# Substitutions in a minibinder against cytochrome c

The target is cytochrome c from Nitrospinota.

Target sequence: MRRQRRVRIWVRGIMVFFAGGLFLGSSVWAEESGQCPQPRFTGKAPDAVYNLKNPLEPNPENLSAGEVLFQNRAKPMPCKMCHGVKGDGQGPMSKGFDPPPRNFTCAQTINGVPDGQLFWIIQNGSPGTGMLAFKSLKDDQVWQVVLFIRKLVQP

Starting binder sequence: MDDDDDDDRLREVLAMMASADYDDDERRQVLRMMRAPKTDRQRRRWVRAFLEYLKEYRLRAAAR

Folding the sequences together gives this model.
């Protein structure tokens, strides 16, 4: 008399716990350098500054000045050290920041950031992050950097 | 041993910044930044990268 033992008991225990759809927050990702988009909030500038539009024309002279500052002349250090030559957030000093440097090539991140917000962050830094304050830059120089940053966005 | 090398490189950064027309606030910001990393490996990478920038861009320009 051959006895078929059915291992049906496994069926109940296994099926019951496929309700992994109840798991929320399992997608807690540490933000990576160069991530696009970067949905994190950066401390908002005062309303008066936040609402400023860049007063400079995006002409060749202003864009060139912004590029020179971004790549080489800005003090305490050029923006590329953290943000990269291409502005992708992957500069030689980008590893180890939490949060990582902004990826300026990411339209989804940067197109929603007003000019005045970028101006404020460059001038004052971002407390609690590695973003330095560029206090020695004149207002027009900060605006020139903002013009250049807008040119790094990938459509 | 690695801590001694990091201190030597950081002193080199500060000396080069003093030669390269950095003001006191700028030097203090860089010093605080270079002391912030949670690991010595990260700090060494940062100090080396900035030191290379200073040598390539700032000191060559200042020597002219």
């Amino acid at each position: 008399m051959r006895r078929q033992r059915r291992v049906r008991i496994w069926v109940r225990g296994i099926m019951v716990f496929f309700a992994g759809g109840l798991f929320l927050g399992s997608s807690v990702w540490a933000e990576e350098s160069g991530q696009c988009p970067q949905p994190r909030f950066t401390g908002k500038a005062p309303d008066a500054v936040y609402n400023l539009k860049n007063p400079l024309e995006p002409n060749p002279e202003n864009l060139s000045a912004g590029e020179v500052l971004f790549q080489n002349r800005a003090k305490p250090m050029p923006c590329k050290m953290c943000h990269g030559v291409k502005g992708d957030g992957q500069g030689p000093m980008s590893k180890g920041f939490d949060p990582p440097p902004r990826n300026f090539t990411c339209a989804q991140t940067i197109n929603g950031v007003p000019d005045g917000q970028l101006f404020w962050i460059i001038q004052n830094g971002s407390p609690g992050t590695g973003m330095l304050a560029f206090k020695s830059l004149k207002d027009d120089q900060v605006w020139q950097v903002v013009l250049f940053i807008r040119k790094l966005v990938q459509p | 041993m690695d801590d001694d090398d990091d201190d030597d490189r950081l002193r080199e950064v500060l000396a080069m910044m003093a030669s390269a027309d950095y003001d006191d606030d700028e030097r203090r910001q860089v010093l605080r930044m270079m002391r912030a990393p949670k690991t010595d490996r990260q700090r060494r990478r940062w100090v080396r990268a900035f030191l290379e920038y200073l040598k390539e861009y700032r000191l060559r320009a200042a020597a002219r």

All structures and outcomes here come from computational prediction, and none has been measured experimentally.

## 1. Binder positions 22 and 45

With proline in place of Tyr22 and histidine in place of Arg45, predicted affinity falls sharply. Tyr22, in a binder loop, lies against target Lys75 and Pro76 and hydrogen-bonds to the Pro76 backbone, while Arg45 in helix 3 has no stable contact. Proline removes the aromatic ring and constrains the loop, a plausible cause, but the mutant cannot be placed reliably on the target and neither substitution is tested alone.

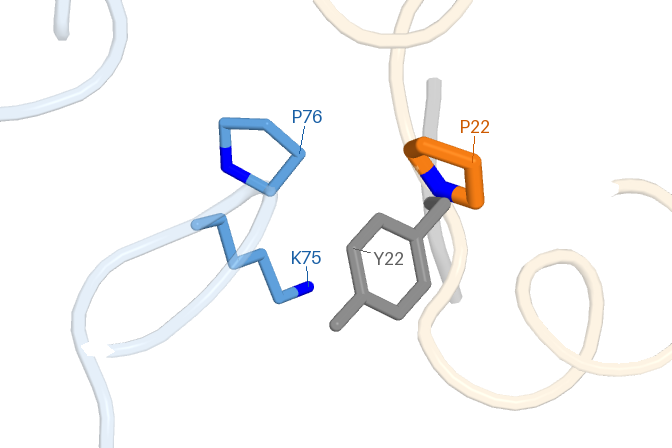
Proline in place of Tyr22, with the old side chain gray, the new one orange, and target Lys75 and Pro76 blue. Each close-up shows one of several predicted models, with close polar atoms joined by dashes; some don't hold up in repeat predictions, and the text doesn't count them.

## 2. Binder position 46

Isoleucine in place of Trp46 improves predicted binding. From helix 3, tryptophan packs against target Met93, Gly96 and Phe97 and hydrogen-bonds to the backbone of Met93 and Lys95. Isoleucine keeps the packing without those bonds, and binder Asp21 gains a salt bridge to target Lys75. A compact side chain may let the helix settle more comfortably on this nonpolar patch. This mutant becomes the parent sequence.

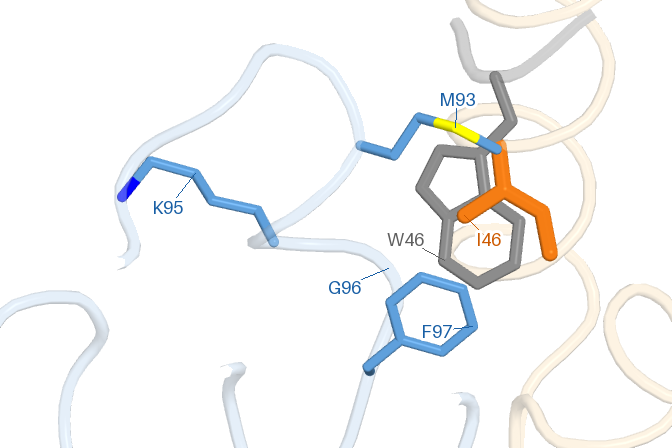
Isoleucine in place of Trp46, beside target Met93, Lys95, Gly96 and Phe97.

## 3. Binder position 42

Predicted binding is unchanged with isoleucine in place of Gln42. Both side chains rest on target Gly96 from helix 3. Glycine offers little surface to bury, which may explain why a more hydrophobic partner brings no benefit. The parent sequence stays.

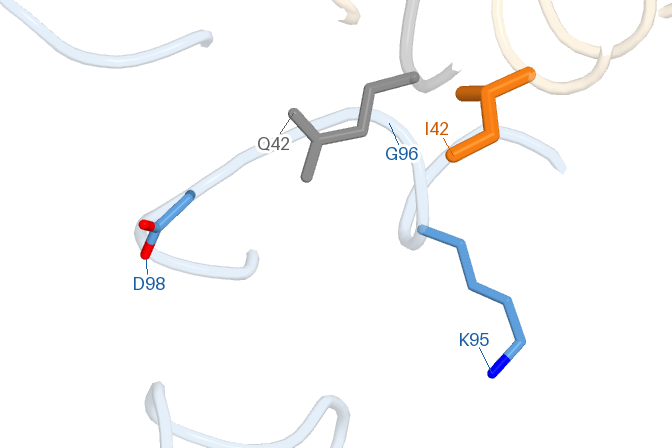
Isoleucine in place of Gln42, near target Lys95, Gly96 and Asp98.

## 4. Binder positions 46 and 49

A mutant with threonine in place of Ile46 and serine in place of Ala49 ranks level with the parent sequence, and is not kept. Threonine still meets target Met93 and Phe97 but loses Gly96, while residue 49 shifts from target Pro92 to Met93. Threonine branches at the beta carbon, as isoleucine does, and that shape may offset its added polarity.

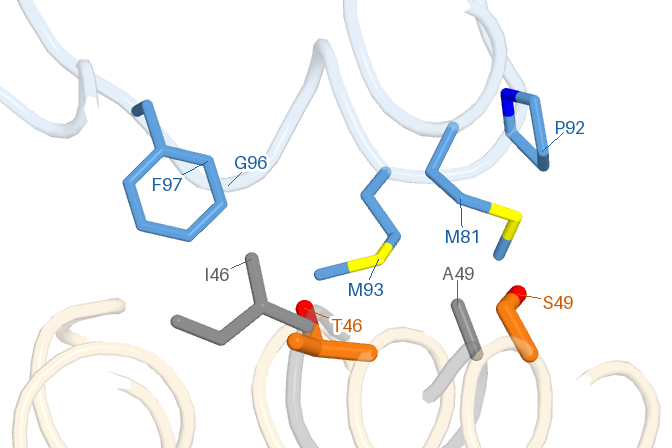
Threonine in place of Ile46 and serine in place of Ala49, with target Pro92, Met93 and Phe97.

## 5. Binder positions 26 and 30

Arginine in place of Glu26, together with leucine in place of Val30, ranks far worse. Both sit in helix 2. Arginine retains the hydrogen bond to target Ser136 but cannot form glutamate's salt bridge to Lys75; leucine, like valine, contacts target Pro76. Binder Asp21 and Tyr22 also lose their hold on Lys75. A positive charge beside that lysine may unsettle the whole loop contact, although the bulkier leucine could contribute.

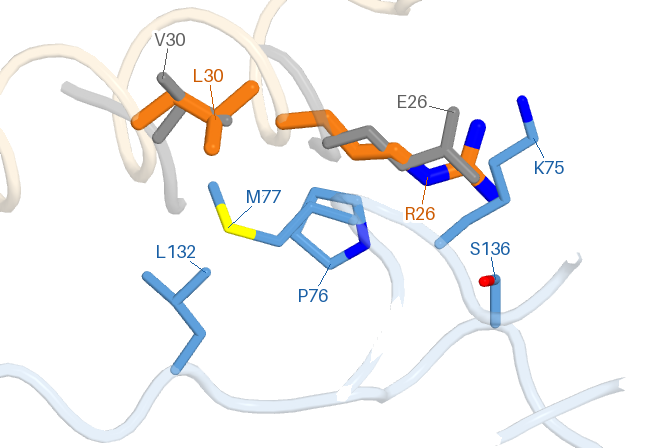
Arginine in place of Glu26 and leucine in place of Val30, with target Lys75, Pro76 and Ser136.

## 6. Binder position 37

Methionine in place of Pro37 comes out behind in the prediction. The proline, in the loop between helices 2 and 3, only grazes target Gly96 and Phe97. Methionine packs against Phe97, while binder Arg45 loses contact with target Lys95. The new packing apparently does not compensate, perhaps because proline's rigidity helps shape the loop.

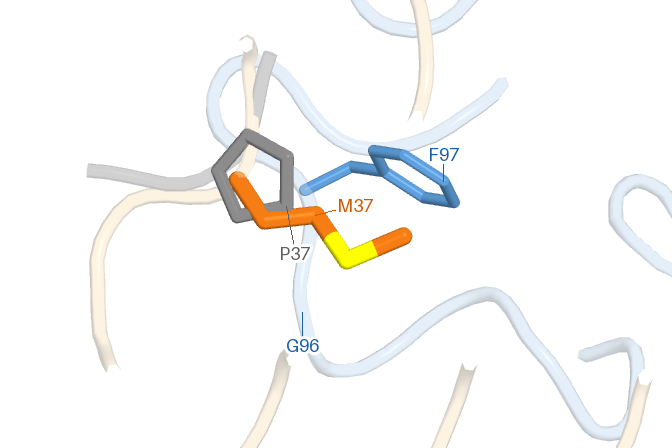
Methionine in place of Pro37, beside target Gly96 and Phe97.

## 7. Binder positions 38 and 53

Arginine in place of Lys38 and phenylalanine in place of Tyr53 leave predicted affinity about where it was. The loop lysine hardly reaches target Asp98, whereas arginine hydrogen-bonds to the Gly96 backbone. In helix 3, phenylalanine covers target Pro78 and Met81 just as tyrosine does, suggesting that the hydroxyl is dispensable. Neither substitution is retained here.

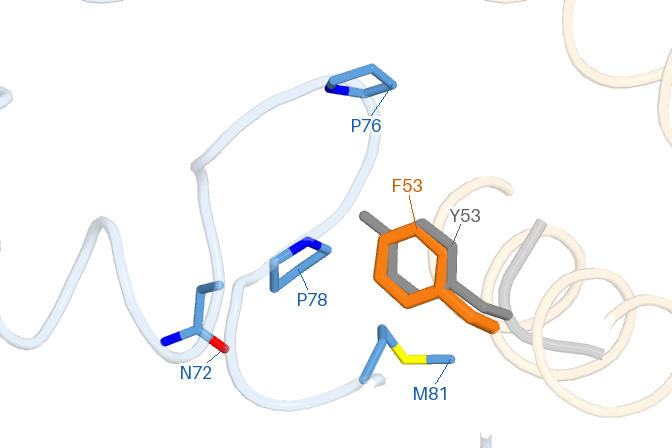
Phenylalanine in place of Tyr53, with target Asn72, Pro78 and Met81.

## 8. Binder positions 36 and 55

With serine in place of Ala36 and arginine in place of Lys55, predicted binding is essentially unchanged. Alanine in helix 2 packs against target Phe97, while serine only brushes Phe97, Thr129 and Gly130. Residue 55 in helix 3 has no lasting contact in either form. The alanine contact seems minor, and the parent sequence stands.

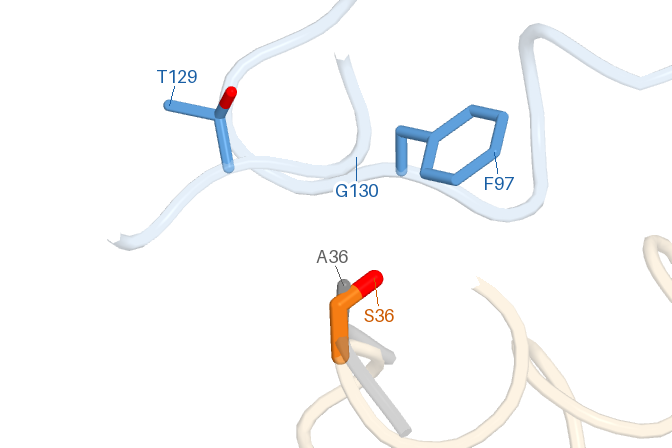
Serine in place of Ala36, near target Phe97, Thr129 and Gly130.

## 9. Binder positions 33 and 64

Predicted affinity rises with leucine in place of Met33 and asparagine in place of Arg64. From helix 2, methionine contacts target Met77, Met93, Phe97 and Leu132. Leucine exchanges Met93 for Gly130 and keeps the rest, and its less flexible side chain may suit this hydrophobic cluster. Terminal residue 64 makes no steady contact before or after, so leucine is the likelier cause, though it is not tested alone. Both substitutions enter the parent sequence.

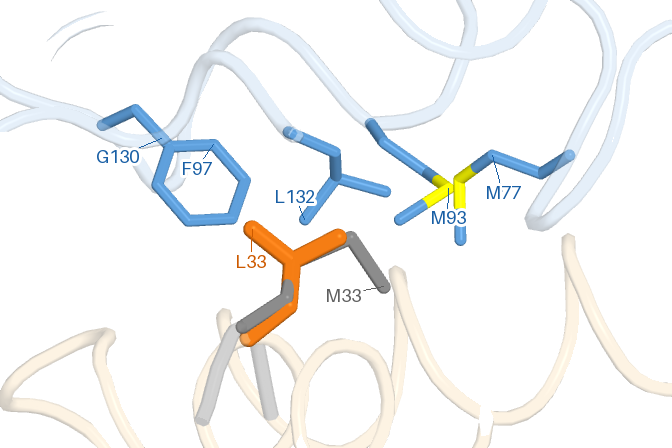
Leucine in place of Met33, with the old binder laid onto the new pose, among target Met77, Met93, Phe97, Gly130 and Leu132.

## 10. Binder positions 26 and 38

Glutamine in place of Glu26 and leucine in place of Lys38 rank about the same as the parent sequence, which is retained. Glutamine keeps the contacts with target Lys75, Pro76 and Ser136 but forfeits the salt bridge, so that charge pair appears nonessential. Leucine, unlike lysine, packs against target Gly96 and Phe97, but binder Pro37 loses those same contacts: one loop residue takes over from another.

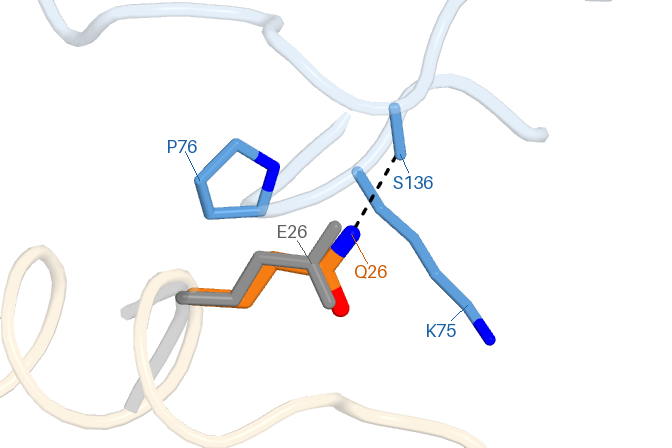
Glutamine in place of Glu26, with target Lys75, Pro76 and Ser136.

## 11. Binder positions 29 and 40

Predicted binding is greatly reduced by methionine in place of Gln29 and phenylalanine in place of Asp40. Gln29 in helix 2 lies against target Leu132 and Ala133 and hydrogen-bonds to the Ala133 backbone, a bond methionine's side chain cannot donate. Asp40 has no regular target partner, though an aspartate near the start of helix 3 could stabilize that helix. The mutant yields no dependable bound structure, so either explanation remains possible.

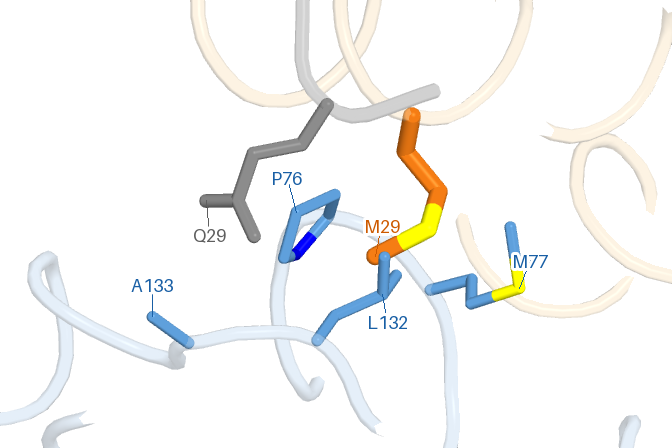
Methionine in place of Gln29, with the mutant laid onto the parent's pose, near target Pro76, Leu132 and Ala133.

## 12. Binder position 25

Arginine in place of Asp25 makes no clear difference to predicted affinity. The aspartate in helix 2 scarcely reaches target Lys135, whereas arginine lies along it and hydrogen-bonds to Ser136. Binder Gln29 meanwhile loses its packing against target Ala133. That loss, or the pairing of like charges, may cancel the added contacts, and Asp25 is kept.

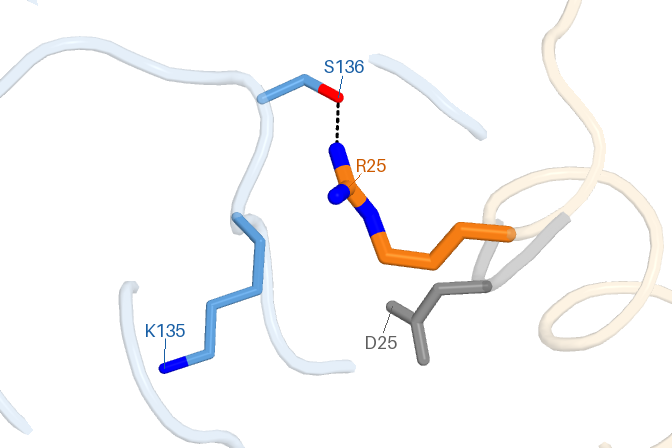
Arginine in place of Asp25, beside target Lys135 and Ser136.

## 13. Binder position 62

With leucine in place of Ala62, the mutant comes out even in the prediction. Neither residue engages the target from the end of helix 3, so the extra hydrophobic surface presumably has nothing to bind. Alanine stays.

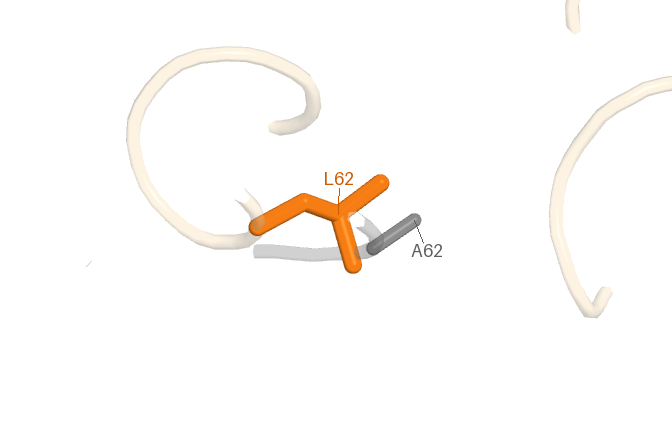
Leucine in place of Ala62, with no target residue close enough to be drawn.

## 14. Binder positions 26, 45, 53 and 57

This mutant has aspartate in place of Glu26, glutamate in place of Arg45, phenylalanine in place of Tyr53 and glutamine in place of Tyr57, and it ranks better. Asp26 keeps target Pro76 but gives up Lys75 and Ser136. Phe53 keeps target Pro78 and Met81 while losing a hydrogen bond to the Asn72 backbone. Residue 45 loses its faint contact with target Pro92 and Lys95, and residue 57 still only skims Asn72.

The contacts do not explain the gain. Reversing the charge at position 45, near target Lys95, might help, but no substitution is isolated. All four pass into the parent sequence.

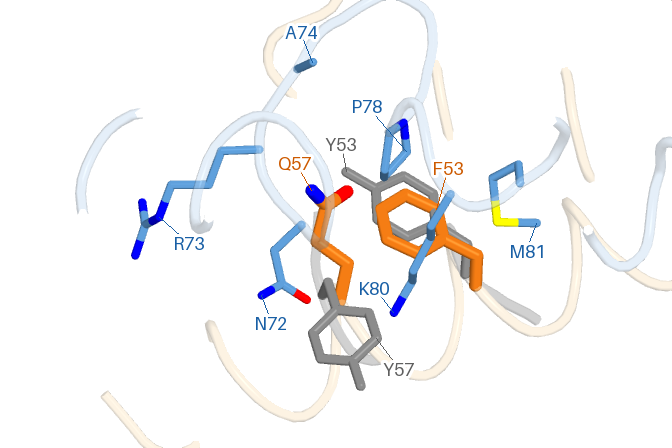
Phenylalanine in place of Tyr53 and glutamine in place of Tyr57, with target Asn72, Arg73, Pro78 and Met81.

## 15. Binder positions 17, 21, 42 and 46

Isoleucine in place of Met17, serine in place of Asp21, serine in place of Gln42 and valine in place of Ile46 together leave predicted binding unchanged. Residue 17 in helix 1 loses a marginal contact with target Pro76. Ser21 preserves the backbone hydrogen bond to target Lys75 and replaces the salt bridge with another hydrogen bond. Ser42 loses glutamine's bond to the target Lys95 backbone, while Val46 still meets Met93 and Phe97. Smaller residues seem tolerated here, but none is adopted.

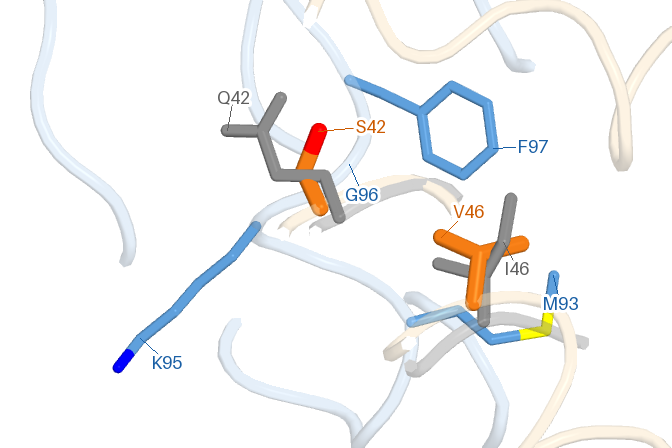
Valine in place of Ile46 and serine in place of Gln42, with target Met93, Lys95, Gly96 and Phe97.

## 16. Binder positions 34, 37, 49 and 53

With glutamine in place of Met34, aspartate in place of Pro37, methionine in place of Ala49 and leucine in place of Phe53, predicted affinity falls steeply. Residue 34 loses light contact with target Met77 and Met93, and residue 37 leaves Gly96 and Phe97. Met49 reaches target Met93 as well as Pro92, while Leu53 keeps Pro78 but trades Met81 for Met77. Binder Leu33 also loses target Met77 and Gly130. The hydrophobic center seems disturbed, though no single substitution can be blamed.

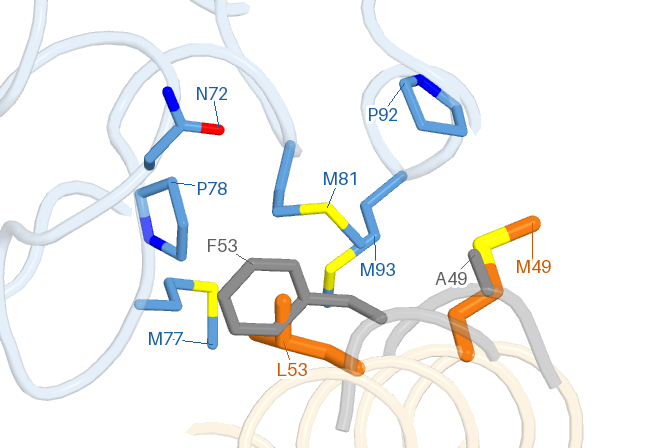
Leucine in place of Phe53 and methionine in place of Ala49, with target Met77, Pro78, Met81, Pro92 and Met93.

## 17. Binder positions 33, 34, 36 and 50

Glutamine in place of Leu33, glutamate in place of Met34, asparagine in place of Ala36 and tyrosine in place of Phe50 come out far behind in the prediction. In the parent sequence, Leu33 sits among target Met77, Phe97, Gly130 and Leu132, and Phe50 in helix 3 presses on Met77. Met34 and Ala36 lightly touch the same patch. Every substitution adds polarity, and burying polar groups without partners is costly. That is only an inference, since no trustworthy complex is obtained.

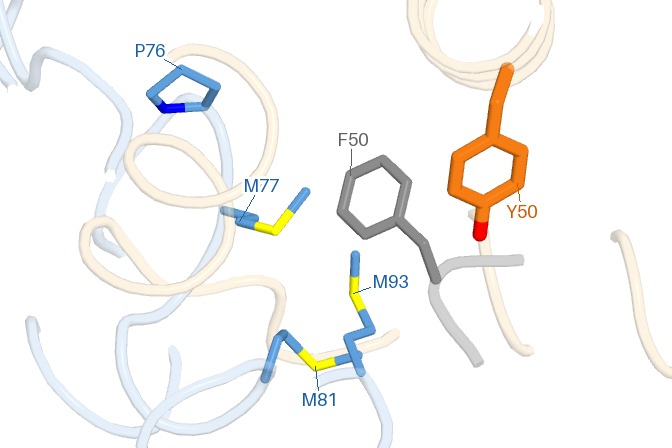
Tyrosine in place of Phe50, with the mutant laid onto the parent's pose, near target Met77, Met81 and Met93.

## 18. Binder position 46

Valine in place of Ile46, on its own, ranks alongside the parent sequence. Both residues contact target Met93 and Phe97, so isoleucine's extra carbon appears to add little. This agrees with the tolerance of threonine, another compact branched residue. Isoleucine remains.

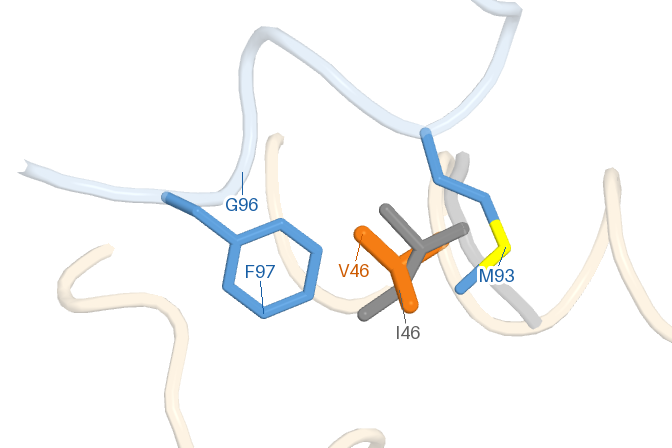
Valine in place of Ile46, with target Met93, Gly96 and Phe97.

## 19. Binder position 37

Histidine in place of Pro37 reduces predicted binding. It keeps proline's packing against target Gly96 and Phe97 and adds a hydrogen bond to the Gly96 backbone. Elsewhere, however, the binder loses the contacts of Asp21's charge with target Lys75, of Gln42 with the Lys95 backbone, and of Ile46 with Phe97. As with methionine, the likely lesson is that proline helps position the neighboring helices.

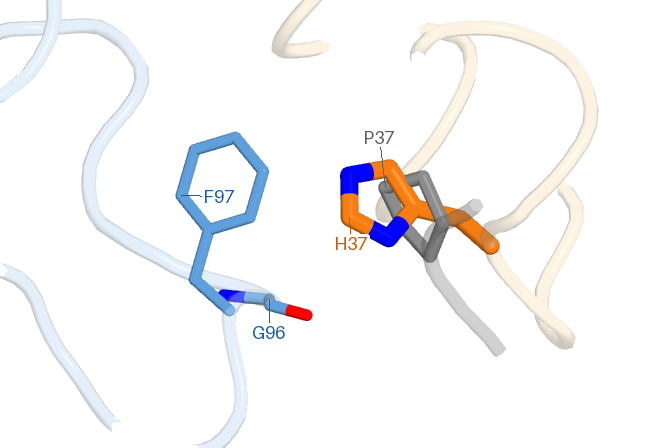
Histidine in place of Pro37, beside target Gly96 and Phe97.

## What the target asks of a binder

Mutant 14 is the best design and ranks far better than the starting sequence in predicted binding. It carries Asp26, Leu33, Glu45, Ile46, Phe53, Gln57 and Asn64.

Final binder sequence: MDDDDDDDRLREVLAMMASADYDDDDRRQVLRLMRAPKTDRQRREIVRAFLEFLKEQRLRAAAN

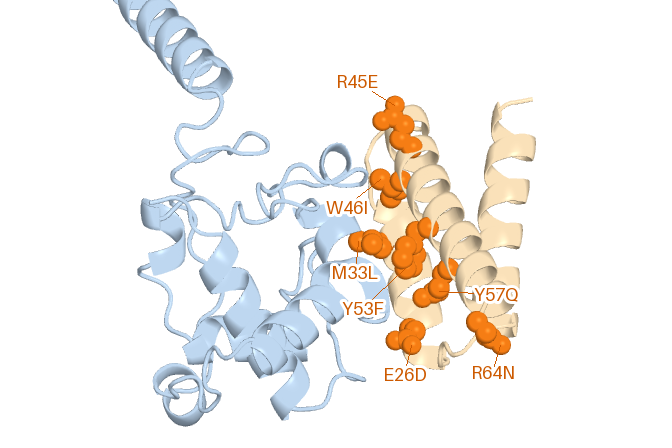
The final complex, with the target pale blue, the binder pale orange, and side chains that differ from the start as orange spheres.

The predictions favor a nonpolar binder face over the target's loops. Leucine at binder position 33 meets target Met77, Phe97 and Leu132, and phenylalanine at 50 adds to the cover of Met77. Position 46, against target Met93 and Phe97, prefers a compact branched residue such as isoleucine or valine to tryptophan. An aromatic ring at 53 covers target Pro78 and Met81 without needing a hydroxyl, and a small residue at 49 suffices beside Pro92. Proline is favored at 37, where methionine and histidine each rank worse despite making new contacts.

Around this center, the favored designs keep binder Tyr22 against target Lys75 and Pro76, aspartate or serine at 21 bonded to Lys75, and Gln29 bonded to the Ala133 backbone. Position 26 accepts an acidic or amide side chain. Extra hydrophobicity at 42 or 62 brings no predicted gain.

The remaining cautions come from combined substitutions and are less certain. The predictions argue against proline at 22, arginine at 26 beside target Lys75, loss of the hydrogen bond from 29, and several polar groups introduced together into the hydrophobic center.